The target is a putative HesB family protein from Cyanobacteriota.

Target sequence: MMQLSPAAASEIKRLKLKQPQNVLFRLAIKPGGCSGWFYDTSFDETVKVSDRVFDLNGIQLVVDADSLKYVDALIVDYSEDLMGGGFRFQNPLASSICGCGNSFNLNQDSLSNNQ

Starting antibody Fv, with each chain numbered sequentially: VH: EVQLQESGPSLVKPSQTLSLTCSVTGDSITKHIWSWIRKFPGNKLEYMGYIFLTGNIYYHPSLKSRISITRDTSKNQYYLQLNSVTTEDTATYYCASNNDDVWGAGTTVTVSS VL: DIVLTQSPATLSVTPGDSVSLSCRASQSVRSILHWYQQKSHESPRLLIKYADTPASGIPSRFSGSGSGTDFTLSINSVETEDFGMYFCQQLYDNSSTFGGGTKLEIK

Here is the predicted structure of the unmutated complex.
């Protein structure tokens, strides 16, 4: 079951206040990055019939169909550290860490979007 | 426990407007994608359209000139309106929640003079 | 619209048999395909979502496989309550078409 920490929920709420009305927070796993895959977060005005909407800590988080298998046990957190504020992803399915140090591979993908 | 229940007339005359209500309990119609589907005699299923959590709507192109999907968030209901019906609109109509993986029980509507 | 072709149209089996039902799409739907069971006078029941993921509460004898254009629903050791209609649905695009169905009936 995907989890969203209180810190991540608070940051999403803060970011939503800066967006047009009726936007949704979308999480996707996309090809790209130095390890072949990365976590993509965005605000989106539309949903496809194939999307799933999760209600986590007062946030409606949208996940596209292709990403669903890779997020089942994903923990989304938010923290500030030496590299600045950003979303952090803990995924039991990650098989390796990218040499750039910012993300996990999800057997064939995983990268932090905090760059 | 999420439940969806369709209600409306079982008989509609040709050229009239078919109006159905989906009543939802156990979930909020403001949170998800809410659909209308119909099943014709002969077991053919047709996806008619949806209303999603922001209030935006999709209609199947074959129905776009005749269909309307609306909601009343205070009643936790959403609605189907199909104008200018013909006998070819005779079907069992279902409402469904994409996110809860639940369909309503269905309501059979016959279009006949 | 994306056409889903289900085969066979009817499958007659004895309880305890294992069966496979086919759904073939006219173009790739990746893995965005659901399987439903519908018994007489009931609403459709979601069995398998996204090609291979069982829905909540679905017995382990039901499984799904495939991607792209060719999909299979497998029922391992059919039980008497499994007889009825089976439909596939693609959600790859918003038209969200259904297959014509396979009737699973007792031999």
């Amino acid at each position: 079951m995907m989890q969203l920490s209180p810190a991540a929920a608070s940051e999403i709420k803060r970011l939503k206040l800066k967006q047009p009305q009726n936007v949704l927070f979308r999480l996707a796993i996309k090809p790209g990055g130095c390890s072949g895959w990365f976590y993509d977060t965005s605000f989106d005005e539309t949903v496809k019939v194939s999307d799933r909407v999760f209600d986590l800590n007062g946030i409606q988080l949208v996940v596209d169909a292709d990403s669903l298998k890779y997020v089942d046990a994903l923990i989304v957190d938010y923290s500030e550290d030496l590299m600045g504020g950003g979303f952090r992803f803990q995924n039991p399915l990650a098989s390796s860490i990218c040499g750039c140090g910012n993300s996990f591979n999800l057997n064939q993908d995983s990268l932090s979007n905090n760059q | 426990e999420v439940q969806l229940q369709e209600s409306g007339p079982s008989l509609v005359k040709p050229s009239q407007t078919l109006s159905l209500t989906c009543s939802v309990t156990g979930d909020s119609i403001t949170k998800h994608i809410w659909s209308w589907i119909r099943k014709f005699p002969g077991n053919k299923l047709e996806y008619m359209g949806y209303i999603f959590l922001t209030g935006n709507i999709y209609y199947h192109p074959s129905l776009k000139s005749r269909i309307s999907i609306t909601r009343d968030t205070s009643k936790n209901q959403y609605y189907l309106q199909l104008n200018s019906v013909t006998t070819e609109d005779t079907a069992t109509y279902y409402c469904a929640s994409n996110n809860d993986d639940v369909w309503g029980a269905g309501t059979t509507v016959t279009v006949s003079s | 619209d994306i056409v889903l072709t289900q085969s066979p149209a009817t499958l007659s089996v004895t309880p305890g048999d294992s069966v496979s039902l086919s759904c073939r799409a006219s173009q790739s739907v990746r893995s965005i395909l659901h399987w439903y069971q519908q018994k007489s006078h009931e609403s459709p029941r979601l069995l398998i979502k996204y090609a291979d993921t069982p829905a909540s509460g679905i017995p382990s004898r039901f499984s799904g496989s495939g991607s792209g254009t060719d999909f299979t629903l497998s029922i391992n050791s059919v039980e008497t309550e499994d007889f009825g209609m089976y439909f596939c649905q693609q959600l790859y695009d918003n038209s969200s078409t259904f297959g014509g169905g396979t009737k699973l009936e007792i031999k």

Every structure and every change in binding we discuss is a prediction, and none has been measured.

## Round 1: VL I32V/N94L

If the binder is given VL I32V/N94L, it is predicted to bind the target far worse. In the starting design, VL I32 rests against the target's helical A65, and VL N94 hydrogen-bonds to the backbone of target V49. Valine is shorter than isoleucine, and leucine has no polar group for that bond. The variant cannot be placed reliably on the target, so we cannot tell which change matters. We keep the starting design.

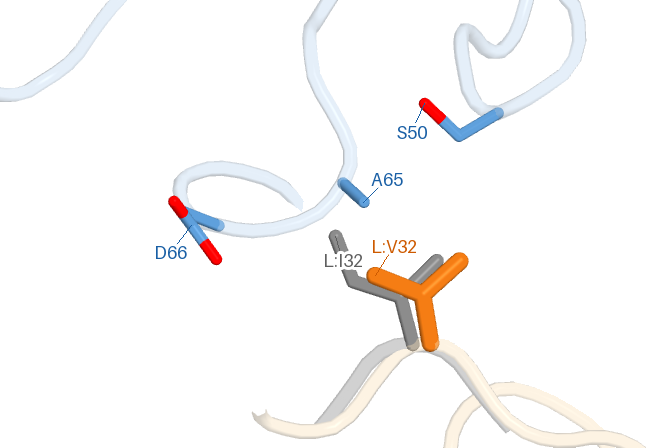
VL I32V beside target S50, A65 and D66, with the old side chain in gray, the new one in orange and target residues in blue. Here and below, any dashes link polar atoms that lie close in one sampled model; only those that persist from model to model count as bonds in the text.

## Round 2: VH N99S

Variant VH N99S behaves, in the prediction, as a compromised binder. VH N99, in CDR-H3, lies against target V53 and hydrogen-bonds to its backbone, while its own backbone bonds to target R52. Serine may be too short to reach that strand, though we have no trustworthy pose to check. The asparagine stays.

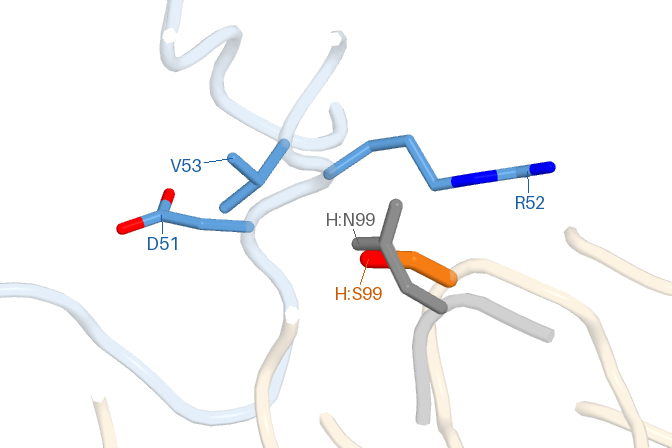
VH N99S with target D51, R52 and V53.

## Round 3: VH L53P/VL I32S

The short version for VH L53P/VL I32S: better predicted binding. In CDR-H2, proline keeps leucine's nonpolar contacts with target L24 and V53, and may stiffen the loop. VL S32 only grazes target S50 and A65. Elsewhere, the VH T30 backbone gains a hydrogen bond to target Q60, VH K31 settles against target D55, and VH F52 reaches target K48. We cannot divide the credit, and both replacements enter the running best.

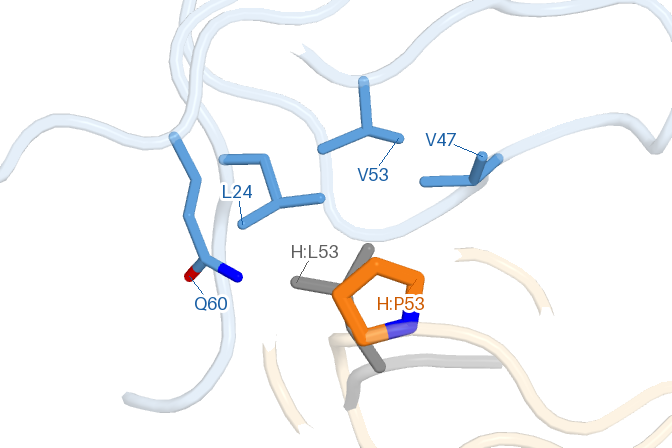
VH L53P with target L24, V47, V53 and Q60.

## Round 4: VH H32D

Give the binder VH H32D, and it is predicted to bind better. The CDR-H1 histidine only brushes target V53, and the aspartate makes no lasting contact, so the benefit is probably indirect. We do see hydrogen bonds form from VH N98 to the target V49 backbone and from VL Y50 to target R52. We carry this replacement forward.

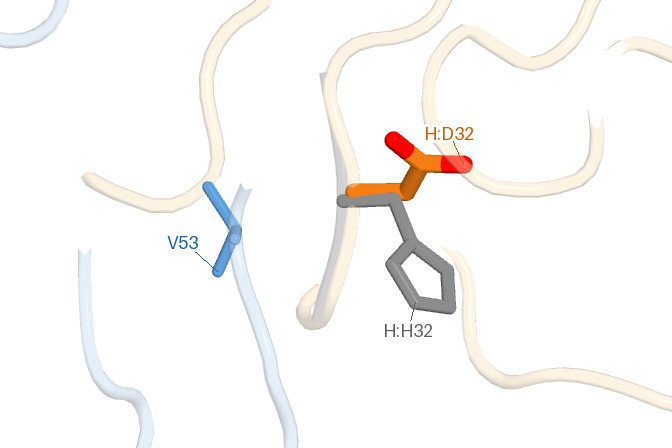
VH H32D with target V53.

## Round 5: VL Y50D

Variant VL Y50D is modelled as a severely compromised binder. Look at how much this CDR-L2 tyrosine does: it lies against target S50, R52, A65 and L68, and hydrogen-bonds to R52 and the S50 backbone. Aspartate could in principle pair with the arginine, but it probably cannot replace a ring spanning loop, strand and helix. No dependable pose emerges, and we keep the tyrosine.

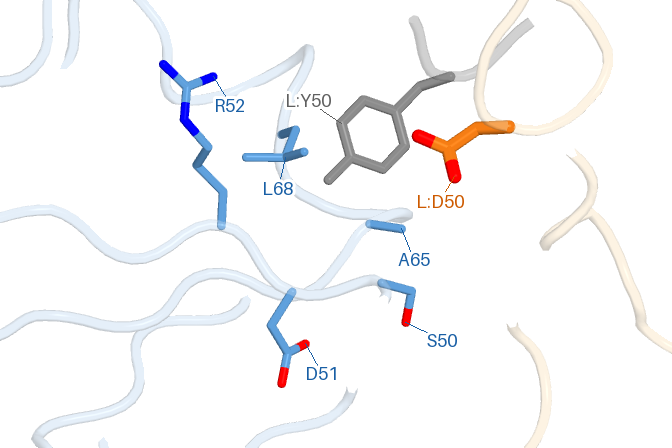
VL Y50D with target S50, D51, R52, A65 and L68.

## Round 6: VH K31S

For VH K31S, the short version is no predicted change. The lysine forms a salt bridge with target D55, whereas serine just skims target V53, D55 and Q60. Perhaps water competes for this charge pair, leaving it little net value. The running best stands.

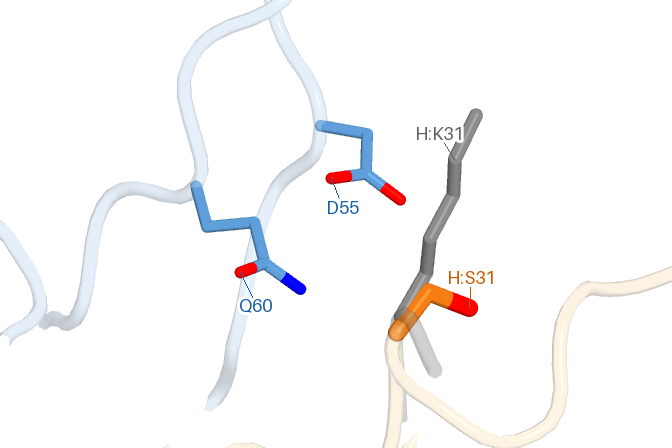
VH K31S with target D55 and Q60.

## Round 7: VH Y50H/VL N94L

With VH Y50H/VL N94L, the binder is expected to bind far worse. Histidine keeps the tyrosine's contact with target V49, but VL L94 loses the hydrogen bond to that residue's backbone and hardly reaches target V47 and K48. VH F52 also leaves target K48, while VH Y47 meets V49. The lost bond is a plausible cause, although the histidine may contribute. Neither is kept.

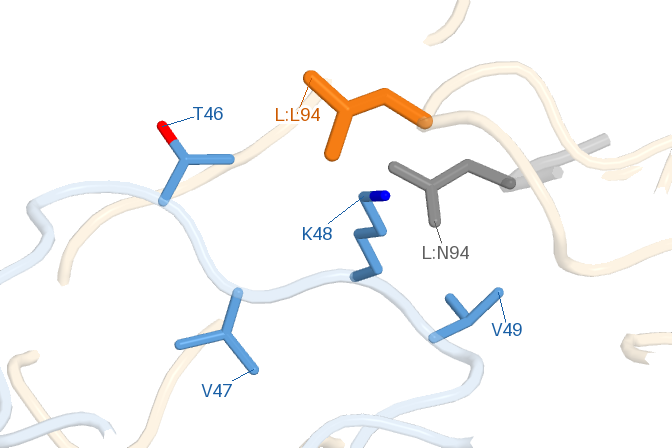
VL N94L with target T46, V47, K48 and V49.

## Round 8: VH T30N/VL N94I

Variant VH T30N/VL N94I comes out as a predicted weaker binder. VH N30 preserves the hydrogen bond to target Q60, which comes from the binder's backbone. VL I94 cannot bond to the target V49 backbone and is left in glancing contact. Each nonpolar replacement of VL N94 has now accompanied a setback, suggesting a need for a polar group, though always alongside another change. We discard the pair.

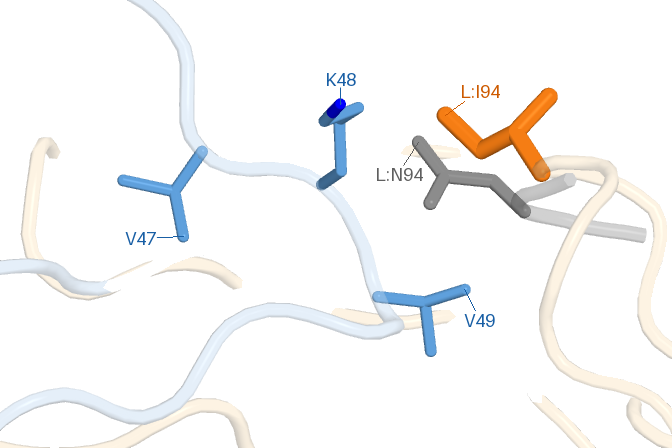
VL N94I with target V47, K48 and V49.

## Round 9: VH D101Y/VL Y50P

In brief, VH D101Y/VL Y50P means far worse predicted binding. VH D101 forms a salt bridge with target R52, and VL Y50 both lies against that arginine and hydrogen-bonds to it. Neither new residue holds a contact. The salt bridge from VL D52 to target K69 disappears too. Stripping R52 of these partners probably hurts, but round 5 warns that losing VL Y50 could be enough. We keep neither.

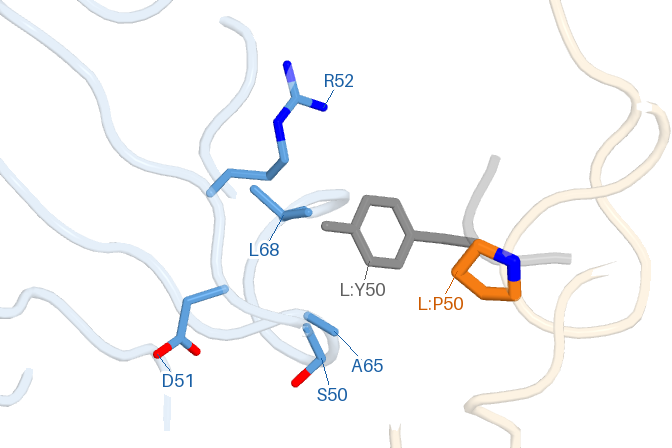
VL Y50P with target S50, D51, R52, A65 and L68.

## Round 10: VL V29I

If the binder is given VL V29I, it is expected to bind no differently. Neither side chain at this CDR-L1 position engages the target consistently, so the extra methyl group seems to have nothing to act on. We stay with valine.

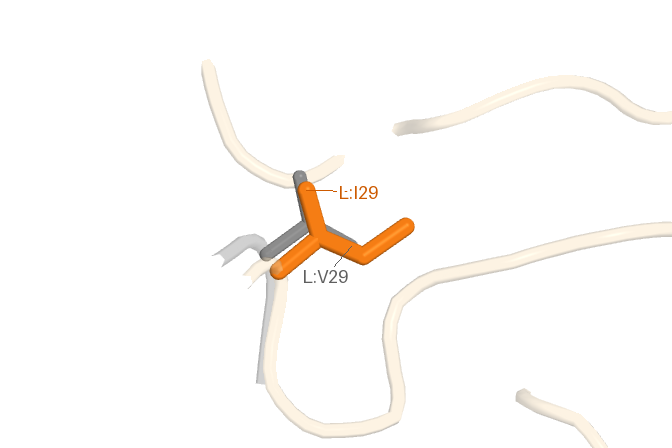
VL V29I, with no target residue near enough to show.

## Round 11: VH F52V

Variant VH F52V behaves as an improved binder in the prediction. Phenylalanine contacts target V47 and K48, and valine keeps only V47. But watch the neighbors: VH Y50 now lies against target K48 and hydrogen-bonds to the V47 backbone, and framework VH Y47 meets target V49. Removing the ring may let this target loop settle closer, outweighing the loss of the VH T30 bond to target Q60. This becomes the running best.

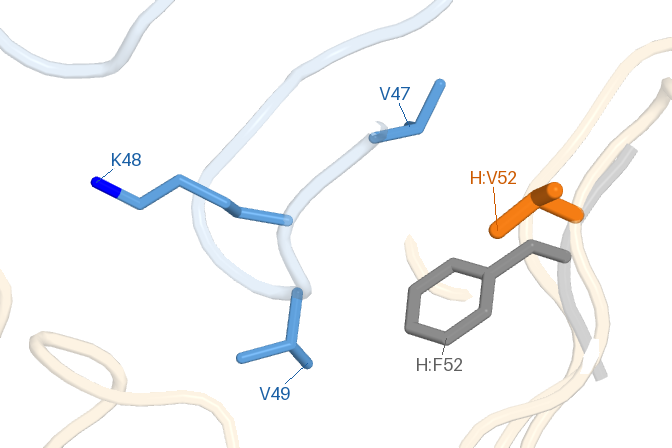
VH F52V with target V47, K48 and V49.

## Round 12: VH N98Q/D100T

The short version for VH N98Q/D100T: worse computed binding. VH N98 hydrogen-bonds to the target backbone at V49 and D51. The longer glutamine keeps the V49 bond and gains one from its own backbone to target R52, but loses D51. VH position 100 has no stable contact either way. Asparagine's reach may suit this loop better, though the pairing leaves that unproven. Both are dropped.

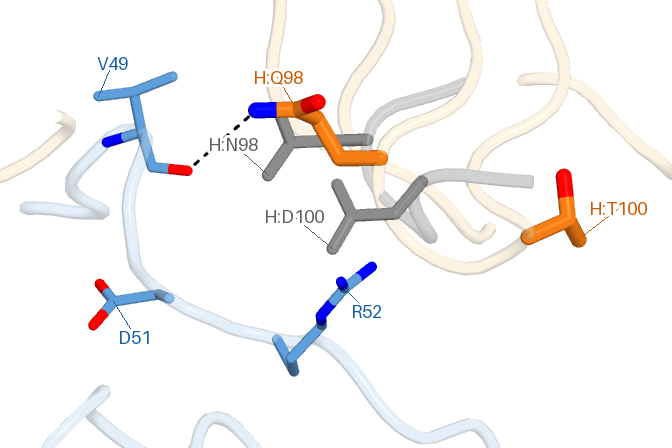
VH N98Q/D100T with target V49, D51 and R52.

## Round 13: VH T54Q

Given VH T54Q, the binder is predicted to bind much as before. Threonine sits against target N22, V23 and L24. Glutamine gives up V23 and hydrogen-bonds to the target E45 backbone, while VH T30 regains its bond to target Q60. The gains and losses may simply cancel, and we keep threonine.

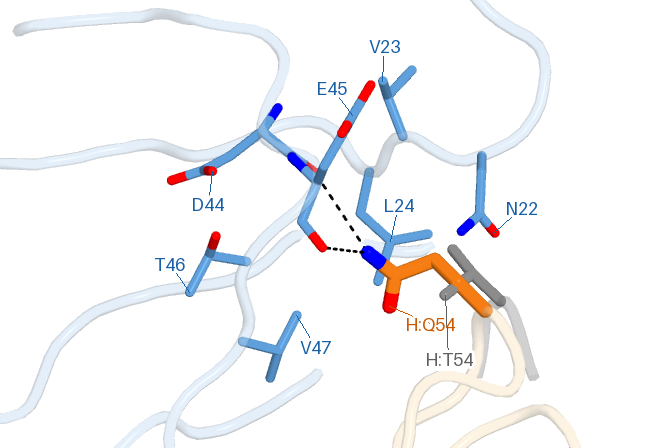
VH T54Q with target N22, V23, L24 and the D44 to V47 stretch.

## Round 14: VL L91I

Variant VL L91I is predicted to be equivalent to the running best. In CDR-L3, both isomers nestle against target V49 and S50, so this spot seems to tolerate different branching in a nonpolar side chain. Leucine remains.

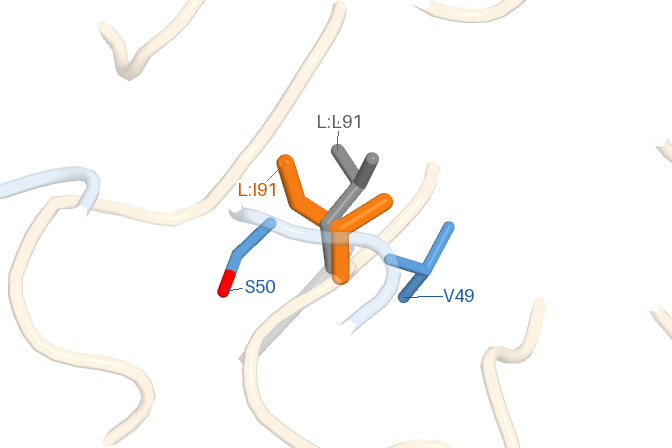
VL L91I with target V49 and S50.

## Round 15: VL Y92F

The short version for VL Y92F: no change expected. Neither ring maintains contact with the target, so removing the hydroxyl apparently costs the interface nothing. The running best is unchanged.

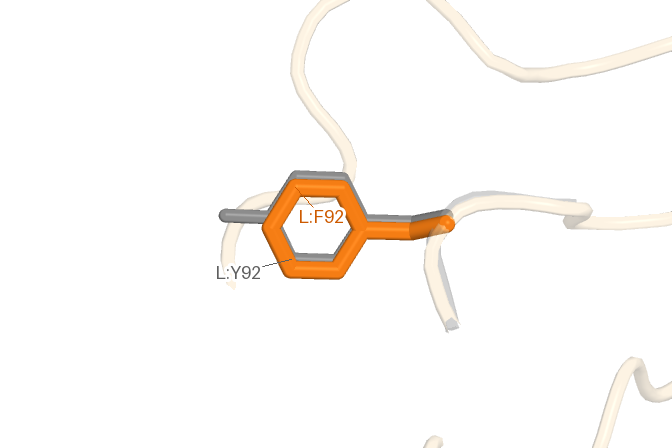
VL Y92F, with no target residue close enough to draw.

## Round 16: VL L91K

If the binder is given VL L91K, it is predicted to bind worse. Lysine still reaches target V49 but loses S50, and VL Y50 no longer lies against target R52. The returning VH T30 bond to target Q60 does not compensate. A charge is probably unwelcome beside the nonpolar valine, and we leave it out.

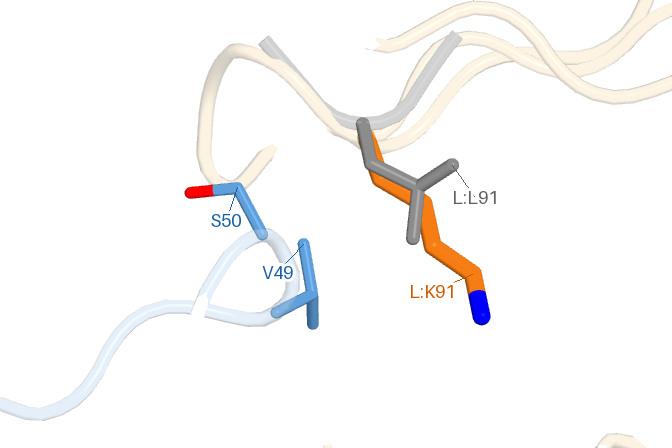
VL L91K with target V49 and S50.

## Round 17: VH D100H

Variant VH D100H is modelled as a match for the running best. Neither residue stays in touch with the target, though VH T30 again bonds to target Q60. This tolerance hints that VH N98Q caused the trouble in round 12, but threonine here was never tested alone. We keep aspartate.

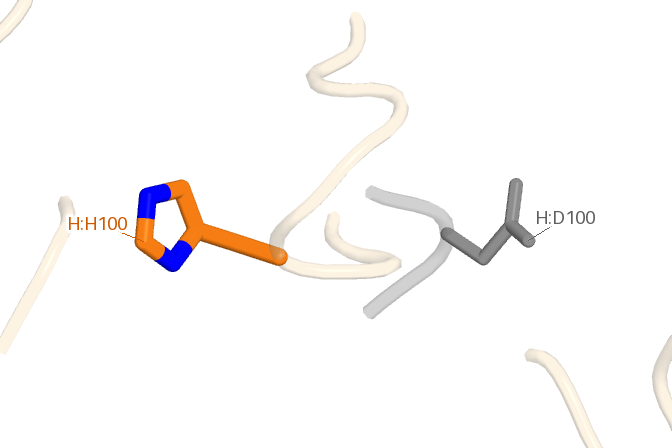
VH D100H, with the old binder laid onto the new pose and no target residue within drawing range.

## Round 18: VL L91D

The short version for VL L91D: far worse predicted binding. Aspartate still contacts target V49 and S50, but VH Y50 loses target K48 and its bond to the V47 backbone. New contacts from VH I33 to target V49 and VH T30 to target Q60 do not rescue it. Since both charges fare poorly here while isoleucine is tolerated, we infer a penalty for shielding a charge from water. Leucine stays.

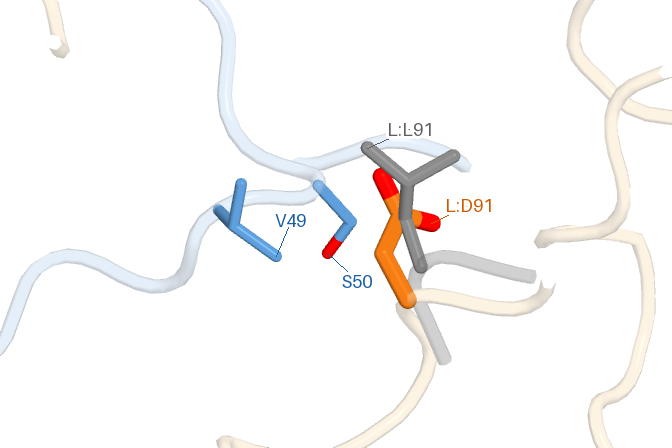
VL L91D with target V49 and S50.

## What the target asks of a binder

The best design overall comes from round 11 and carries VH H32D/F52V/L53P with VL I32S. It is predicted to bind far better than the start, with moderate confidence in the modelled interface.

Its sequence is: VH: EVQLQESGPSLVKPSQTLSLTCSVTGDSITKDIWSWIRKFPGNKLEYMGYIVPTGNIYYHPSLKSRISITRDTSKNQYYLQLNSVTTEDTATYYCASNNDDVWGAGTTVTVSS VL: DIVLTQSPATLSVTPGDSVSLSCRASQSVRSSLHWYQQKSHESPRLLIKYADTPASGIPSRFSGSGSGTDFTLSINSVETEDFGMYFCQQLYDNSSTFGGGTKLEIK

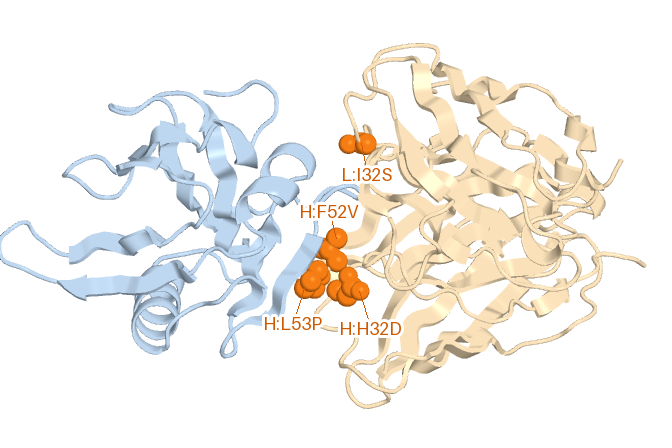
The whole final complex, with the target in pale blue, the binder in pale orange and side chains that differ from the start as orange spheres.

So what do the predictions favor? The interface centers on the target's V47 to V53 stretch. They favor nonpolar contact with target V49, from leucine or isoleucine at VL 91, and asparagines at VH 98, VH 99 and VL 94 to hydrogen-bond along that stretch. Only VH 99 among those asparagines was tested alone. They also favor tyrosine at VL 50, bridging target S50 and R52 to helical A65 and L68.

On VH, the predictions prefer a compact valine at 52, beside target V47 and binder Y50, and aspartate over histidine at 32. VH P53, against target L24 and V53, and VL S32 are supported only as a pair. VH 31, 54 and 100 and VL 29 and 92 each tolerate a replacement without predicted gain.

The changes to avoid are a charge at VL 91, loss of the VL 50 ring, serine at VH 99 and, probably, a nonpolar side chain at VL 94.